A minibinder against the THUMP domain of a probable tRNA sulfurtransferase

The starting design was an 86-residue minibinder that laid its fourth strand alongside a strand of its target, the THUMP domain of a probable tRNA sulfurtransferase from Macrococcus caseolyticus. All structures and binding outcomes here were computed, and none was checked by experiment.

Target sequence: EEIMKRISKVFGVHSVSPVVKVEKNIDQIKSSAVKLARDIDAPGVTFKVDAKRSDKGFPYDTFALQQELGGEILSNIEHLTVDVKNPDYKLLVEIRSDAAYLYSRV

Starting design: SLLLKFLKEINEQFKKKIGESLFKLLGDEPVPDVFFSTPYIKAYIKNAFLEGNRLVFIISDVEKPDEYYLVEFDLSKEELEWIKSQ

Here is the predicted structure of the unmutated complex.
């Protein structure tokens, strides 16, 4: 919180948000995605999972990753529903050579 | 430009090093963590990538190194074209 306030004072910064860094393991990525989804869960709230895969060796392509994470969230989160066109939140996963990075956007 | 203003917030000794590490990170090449210090924050750059017209950094605070933050900068058309031409 305090560090995000200090970062936002840097000229040119559009936004600052927390991000989760996890190992490139589908179970850890799913667990992280559910944890992020719990922070936004409320009646009537919609989401979409967007995936980007810079590490082409990761065994899940972007579509499979989006399906796996969306399914895990829907199975574990009480209220959220999917809206692929106009979601209230986008849950983003970026697969890089060093790690998976997960965050949300409004 | 926003990129030049960002580099102005970092002392002259870091300006070139951040640029070199930036392009390696944009290509998904491993780099050592890049330390930077501004009047507002002392942090390590862990990763960087482009998302549309935004340059995105993943950073960690030196005081809380297991907490990560995504920091986005809007790029001008000229800055975006310059980055993509590298």
């Amino acid at each position: 919180e305090e560090i995000m306030k200090r970062i936002s004072k840097v000229f040119g910064v559009h936004s600052v948000s927390p991000v989760v860094k996890v190992e490139k393991n589908i179970d850890q990525i799913k667990s992280s995605a559910v944890k992020l989804a719990r922070d936004i869960d409320a009646p009537g709230v919609t989401f979409k999972v967007d995936a980007k895969r810079s590490d082409k060796g990761f065994p899940y392509d972007t579509f499979a990753l989006q399906q796996e994470l969306g399914g895990e969230i829907l199975s574990n989160i009480e209220h959220l529903t999917v809206d692929v066109k106009n979601p209230d939140y986008k849950l983003l996963v970026e697969i890089r050579s060093d790690a998976a990075y997960l965050y949300s956007r409004v | 430009s926003l990129l030049l203003k960002f580099l102005k917030e970092i002392n002259e000794q870091f300006k070139k090093k951040i640029g070199e590490s930036l392009f390696k990170l944009l290509g998904d090449e491993p780099v050592p963590d890049v330390f930077f210090s501004t009047p507002y924050i002392k942090a390590y750059i862990k990763n960087a990538f482009l998302e549309g017209n935004r340059l995105v950094f993943i950073i960690s605070d030196v005081e809380k190194p297991d907490e990560y933050y995504l920091v986005e900068f809007d790029l001008s058309k000229e800055e975006l074209e310059w980055i993509k031409s590298q």

Binder residues Tyr68, Leu70 and Glu72 made backbone hydrogen bonds with target Val19, Ser17, Ser15 and His14. On one side of this pairing, the binder's Ile41, Ile59, Tyr69 and Val71 gathered around target Ile7, while its first helix rested against target Val10 and Phe11. On the other, the binder's second strand and the loop around its Asp28 met a more polar target surface that included Glu94, Arg96, Asp98, Tyr101, Tyr103 and Arg105. Each step was made from, and compared with, the baseline, meaning the best design up to that point.

Step 1 changed Tyr68 to Leu, and predicted binding was unchanged. In the loop leading into the fourth strand, the tyrosine had lain against target Val19 and Lys21. Leucine gave up the packing with Val19 but kept the backbone hydrogen bond to it and still reached Lys21, suggesting that the ring was dispensable. The starting design remained the baseline.

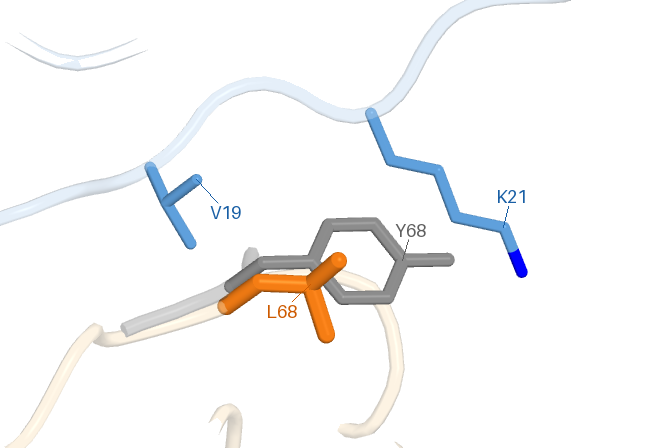
Tyr68 to Leu beside target Val19 and Lys21, with the old side chain in gray, the new one in orange and target residues in blue. Here and below, any dashes link polar atoms that lie close in one sampled model; the description keeps to bonds found in a majority of the models.

Step 2, Val71 to Arg, came out behind in the prediction. The valine had pointed from the fourth strand toward target Ile7 and Val13. Arginine instead reached target Phe11, lying against it and hydrogen bonding to its backbone. Binder Ile59 lost touch with target Ile7, and binder Glu72 lost its backbone bond to target His14. A long, charged side chain probably could not fit this hydrophobic site without disturbing the strand pairing.

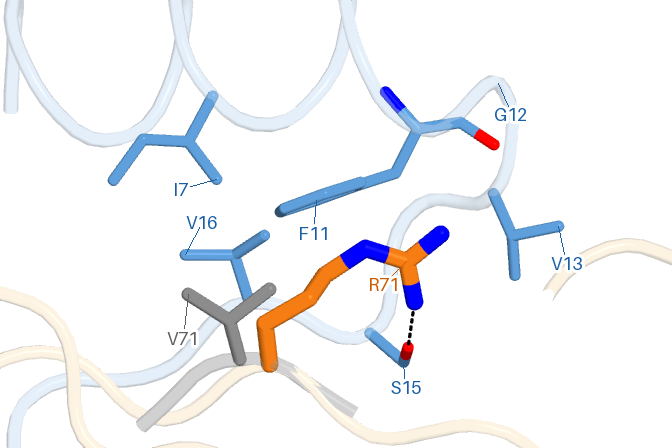
Val71 to Arg among target Ile7, Phe11, Val13 and Val16.

Step 3 combined Glu51 to Arg with Tyr68 to Val and left predicted binding about the same. On the second strand, arginine kept the glutamate's hydrogen bond to target Tyr103 but lost its salt bridge with target Arg105. Valine retained the backbone bond and packing with target Val19, though it no longer reached Lys21. Unless the mutations offset each other, neither lost contact was essential.

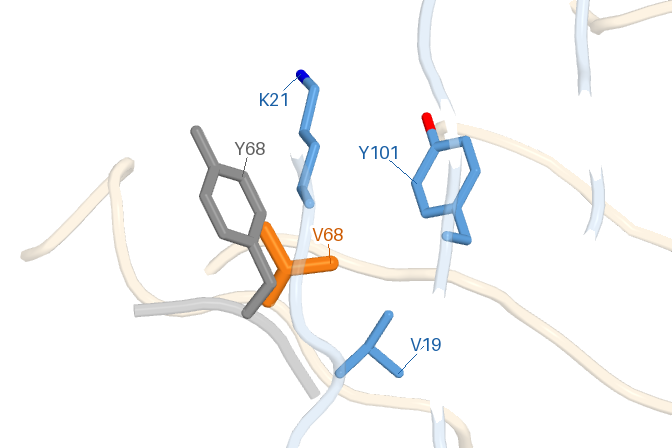
Tyr68 to Val with target Val19, Lys21 and Tyr101.

In step 4, Tyr69 to Val and Leu70 to Ser, both on the fourth strand, came out level with the baseline in the prediction. Valine stayed against target Ile3 and Met4, exchanging Ile7 and Pro18 for Val16. Serine preserved the pairing with target Ser17 and the contact with Tyr103, and added a hydrogen bond to the Ser17 backbone. The new contacts may have compensated for the smaller hydrophobic surface.

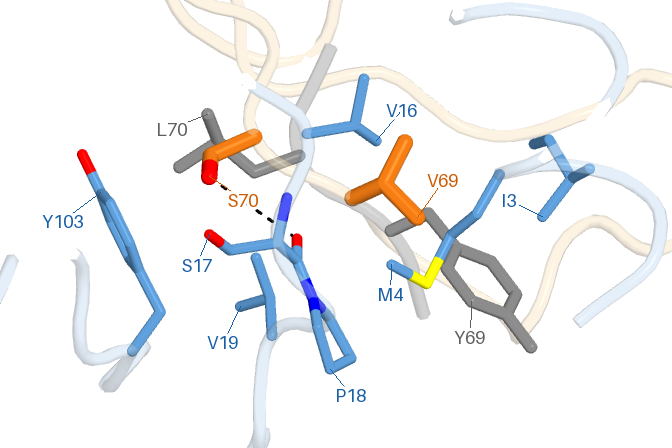
Tyr69 to Val and Leu70 to Ser with target Ile3, Met4, Val16, Ser17, Pro18 and Tyr103.

Step 5 introduced Leu2 to Phe and Glu51 to Phe, and the variant was expected to be a weaker binder. Leu2, in the first helix, had touched target Phe11, while Glu51 had made polar bonds with target Tyr103 and Arg105. Phenylalanine cannot supply those bonds, but the complex could not be modelled reliably, so the cause remained unclear.

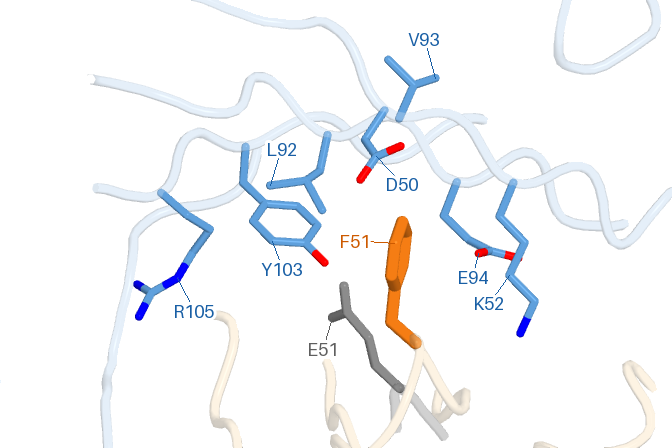
Glu51 to Phe with target Lys52, Glu94, Tyr103 and Arg105.

Step 6 changed Asn47 to Lys and Phe49 to Trp on the second strand, and predicted binding was improved. Lysine traded the asparagine's hydrogen bonds with target Arg96, Asp98 and Tyr101 for a salt bridge to Asp98, at the price of sitting near the positive Arg96. Phenylalanine had lain against target Glu94 and Arg96, whereas tryptophan only grazed Arg96 and Tyr103. These local changes did not clearly explain the gain, though farther away binder Leu3 reached target Phe11 and binder Asp74 extended the backbone pairing to target Gly12. Both mutations entered the baseline.

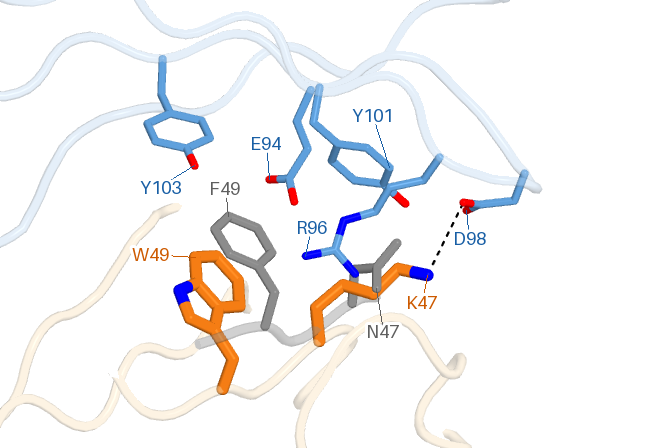
Asn47 to Lys and Phe49 to Trp with target Glu94, Arg96, Asp98, Tyr101 and Tyr103.

With Leu2 to Asn and Tyr40 to Asp, step 7 made no appreciable difference to predicted binding. Asparagine let go of target Phe11. The loop residue Tyr40 had covered target Arg6, Lys9 and Val10 and made a backbone hydrogen bond to Arg6, while aspartate touched only Val10. Binder Val71 gained contact with target Val16. Neither of the replaced side chains appeared to be essential.

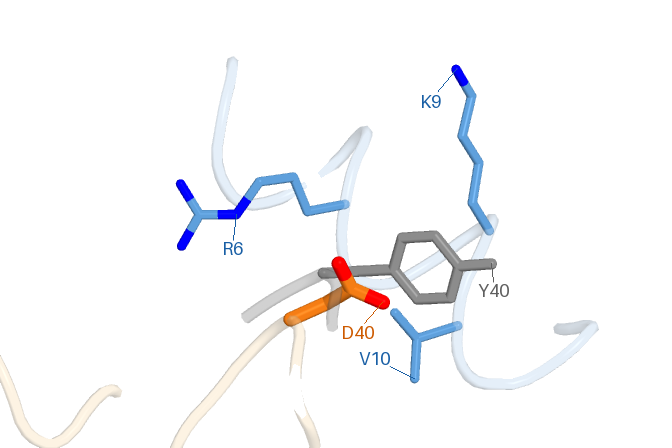
Tyr40 to Asp beside target Arg6, Lys9 and Val10.

Step 8, Gly27 to Gln with Arg54 to Thr, was predicted to bind more weakly. The backbone of Gly27, in a loop, had hydrogen bonded to target Arg96. Arg54, on the third strand, had leaned on target His14 and hydrogen bonded to it, despite the like charge of target Arg105 nearby. Neither replacement held a lasting contact. Glutamine may have disfavored a loop shape open to glycine, or threonine may have been too short to reach the target.

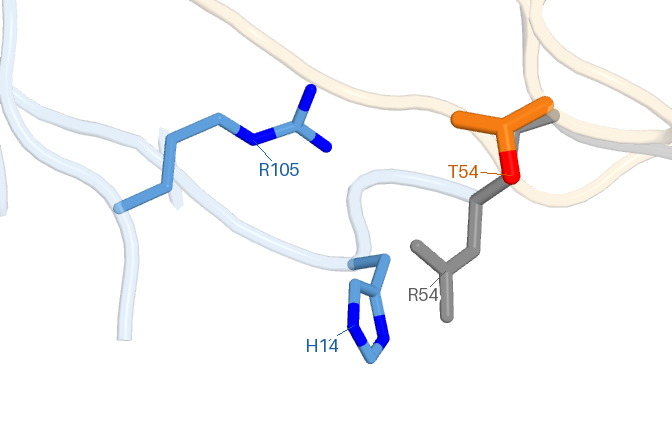
Arg54 to Thr with target His14 and Arg105.

Step 9 paired Leu3 to Glu with Arg54 to Val, and predicted binding was reduced. Glutamate lost the leucine's contact with target Phe11, and the neighboring binder Leu2 came away from it too. Valine, like threonine, failed to engage target His14. Losing Arg54 was the common feature of this step and the previous one, although a charge beside a hydrophobic patch could also have contributed.

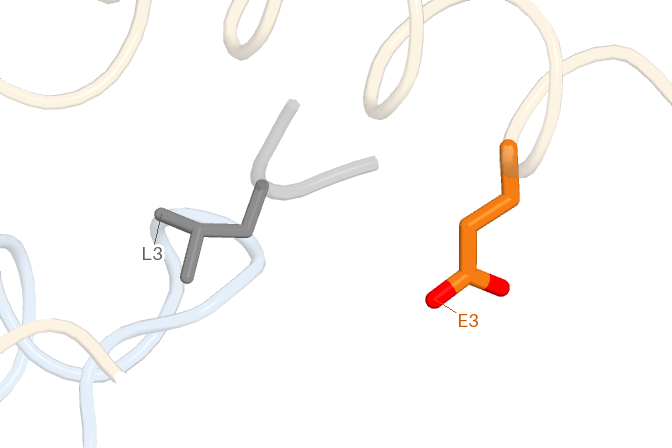
Leu3 to Glu, with the old binder laid onto the new pose and no target residue near enough to draw.

In step 10, Asp28 to Glu and Tyr40 to Gln left predicted binding unchanged. In this baseline Asp28 sat near the like-charged target Glu94, and the longer glutamate found no consistent partner. Glutamine kept the backbone bond to target Arg6 but shed the tyrosine's packing with Arg6, Lys9 and Val10, again suggesting that the ring at position 40 contributed little.

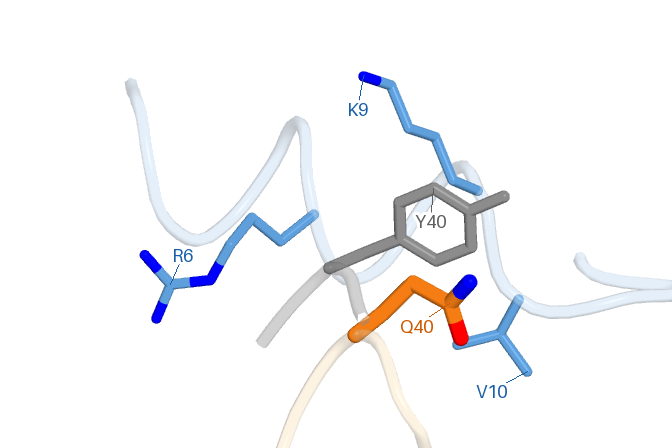
Tyr40 to Gln beside target Arg6, Lys9 and Val10.

Step 11 changed Ile59 to Leu and Val71 to Ile, and the prediction put it about even with the baseline. Leucine, on the third strand, only brushed target Ile7, where the isoleucine had sat against it. Ile71 kept the valine's contacts with target Ile7 and Val13. Set beside step 2, this suggested that position 71 could take a little more bulk if it stayed hydrophobic.

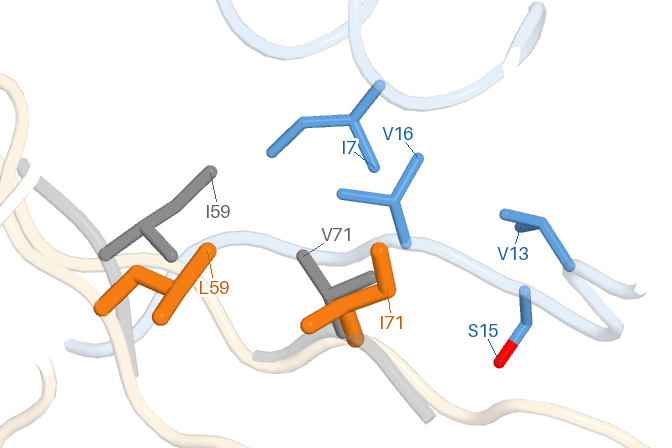
Ile59 to Leu and Val71 to Ile with target Ile7, Val13, Ser15 and Val16.

Step 12, Lys47 to Gln, was predicted to bind about as well as the baseline. The salt bridge with target Asp98 and the contact with Tyr101 disappeared, but a hydrogen bond to target Arg96 replaced the close approach of positive charges. Those effects plausibly cancelled, and the step 6 design stayed as the baseline.

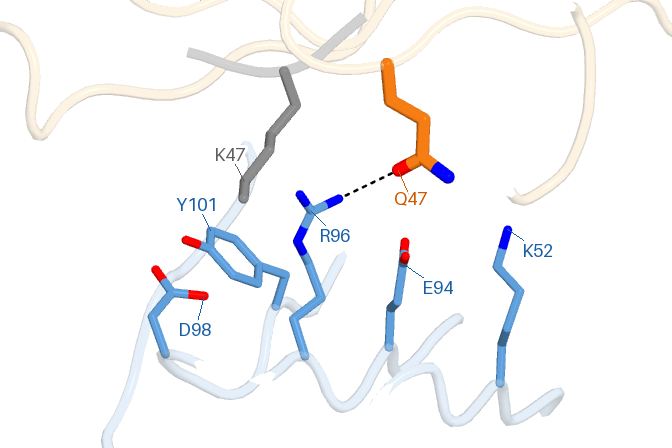
Lys47 to Gln with target Lys52, Glu94, Arg96, Asp98 and Tyr101.

Step 13 returned Lys47 to Asn and came out ahead in the prediction. Asparagine hydrogen bonded to target Asp98 and Tyr101 without bringing a charge near Arg96. The adjacent binder loop also engaged, with the Asp28 backbone bonding to target Ser97 and Pro30 meeting target Asp98. Since glutamine had brought no gain, the shorter amide's geometry probably mattered as well as its neutrality. This became the baseline. It differed from the start only by Phe49 to Trp, which isolated tryptophan as a favorable change in the predictions.

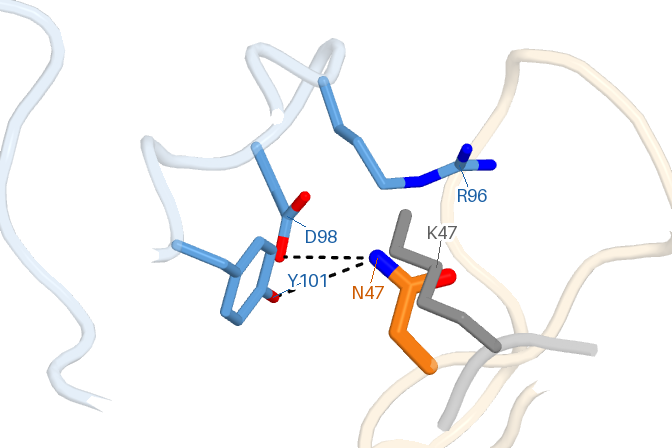
Lys47 to Asn with target Arg96, Asp98 and Tyr101.

Step 14 changed Leu70 to Gln, and predicted binding was greatly reduced. Leucine had rested against target Val19 and Tyr103. Glutamine kept the backbone pairing with target Ser17 but left that surface to hydrogen bond with target Arg105 and the Ser104 backbone. Binder Gly27, Asp28 and Pro30 lost their hold on the target loop from Arg96 to Asp98. Polarity alone was an unlikely cause, because serine had been tolerated here in step 4, where it stayed against Tyr103. More likely, the longer side chain's new partners shifted the binder's seating.

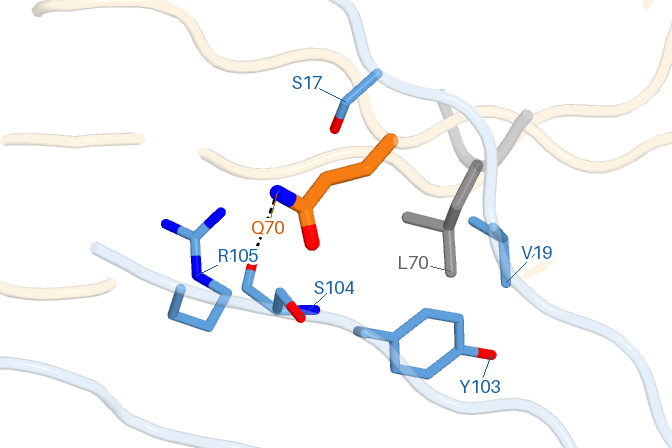
Leu70 to Gln with target Ser17, Val19, Tyr103, Ser104 and Arg105.

Step 15 combined Glu29 to Lys with Tyr68 to Leu, and the result was predicted to bind more tightly. Loop position 29 only skimmed target Ser97 before and after, and leucine behaved as in step 1, keeping the backbone bond to target Val19 and the contact with Lys21. Elsewhere, salt bridges formed between binder Glu51 and target Arg96 and between binder Arg54 and target Glu94, though Arg54 also neared target Lys52. The charge reversal may have encouraged this rearrangement, but leucine had been tried alone only on an earlier baseline, so the credit could not be divided. Both mutations were carried forward.

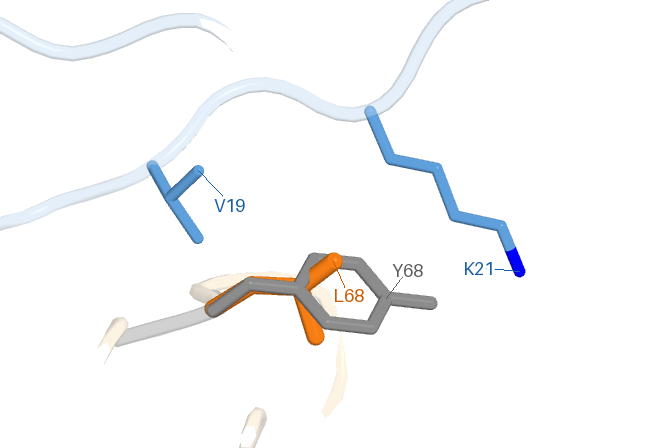
Tyr68 to Leu with target Val19 and Lys21.

Step 16, Arg54 to Glu with Leu68 to Phe, came out far behind in the prediction. Glutamate lost the arginine's salt bridge to target Glu94 and hydrogen bond to Tyr103, and made only glancing contact with target His14. The bridge from binder Glu51 to target Arg96 also broke. Phenylalanine reproduced the leucine's contacts, so the acidic residue at position 54 was the likelier cause, although it was not tested alone.

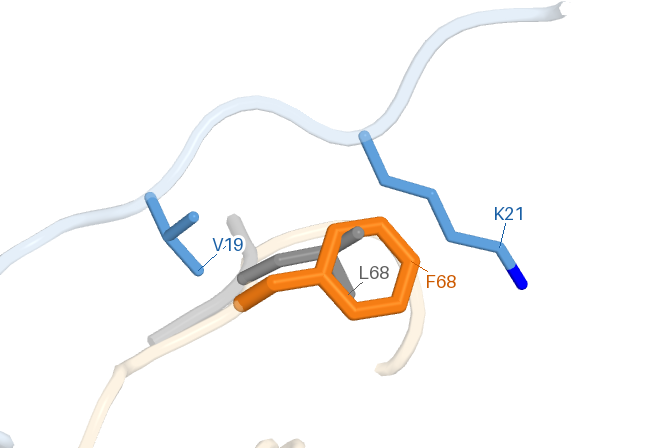
Leu68 to Phe with target Val19 and Lys21.

Step 17 changed Leu2 to Glu, with predicted binding essentially unchanged. Glutamate lay against target Phe11 as leucine had, presumably through the nonpolar part of its side chain. The baseline kept its leucine.

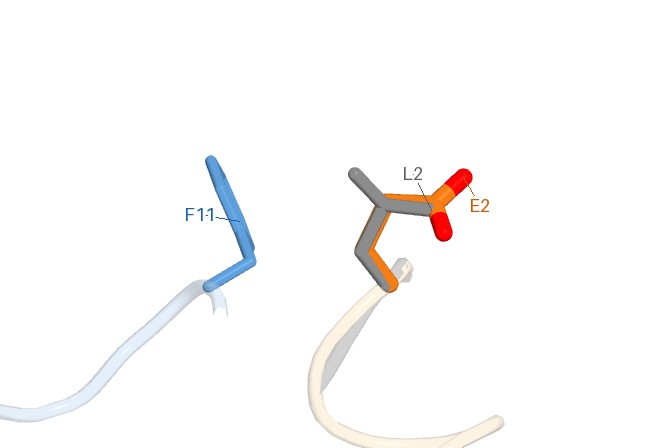
Leu2 to Glu beside target Phe11.

The best design overall was that of step 15, which differed from the start by Glu29 to Lys, Phe49 to Trp and Tyr68 to Leu. It was expected to be a much stronger binder than the starting design, and its interface was modelled with confidence.

Final design: SLLLKFLKEINEQFKKKIGESLFKLLGDKPVPDVFFSTPYIKAYIKNAWLEGNRLVFIISDVEKPDELYLVEFDLSKEELEWIKSQ

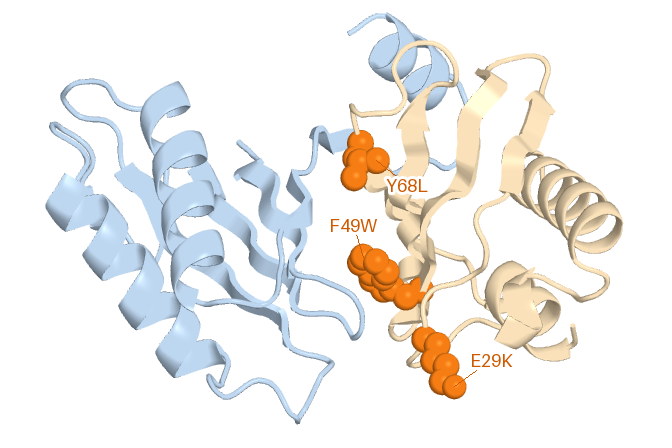
The whole final complex, with the target in pale blue, the binder in pale orange and the side chains that differ from the start as orange spheres.

Taken together, the predictions favored a binder that paired its backbone at positions 68, 70 and 72 with the target stretch from His14 to Val19, supported by hydrophobic side chains. Valine or isoleucine suited binder position 71, against target Ile7 and Val13, and leucine suited position 70, against target Val19 and Tyr103. Binder Glu72 and Asp74 made polar contacts with target Ser15, Arg105 and His14, but were never varied.

On the polar side, the predictions favored asparagine at binder position 47 for target Asp98 and Tyr101, and tryptophan at 49, which in the final model lay against target Arg96 and Tyr101 and hydrogen bonded to Glu94. They also pointed to arginine at binder position 54, within reach of target Glu94 and Tyr103, since every variant lacking it fell behind, though each carried a second mutation. Binder Lys29 and Leu68 were favored as a pair, and positions 2, 40 and 68 accepted several side chains. The predictions argued against arginine at 71, glutamine at 70 and, less directly, short or acidic residues at 54.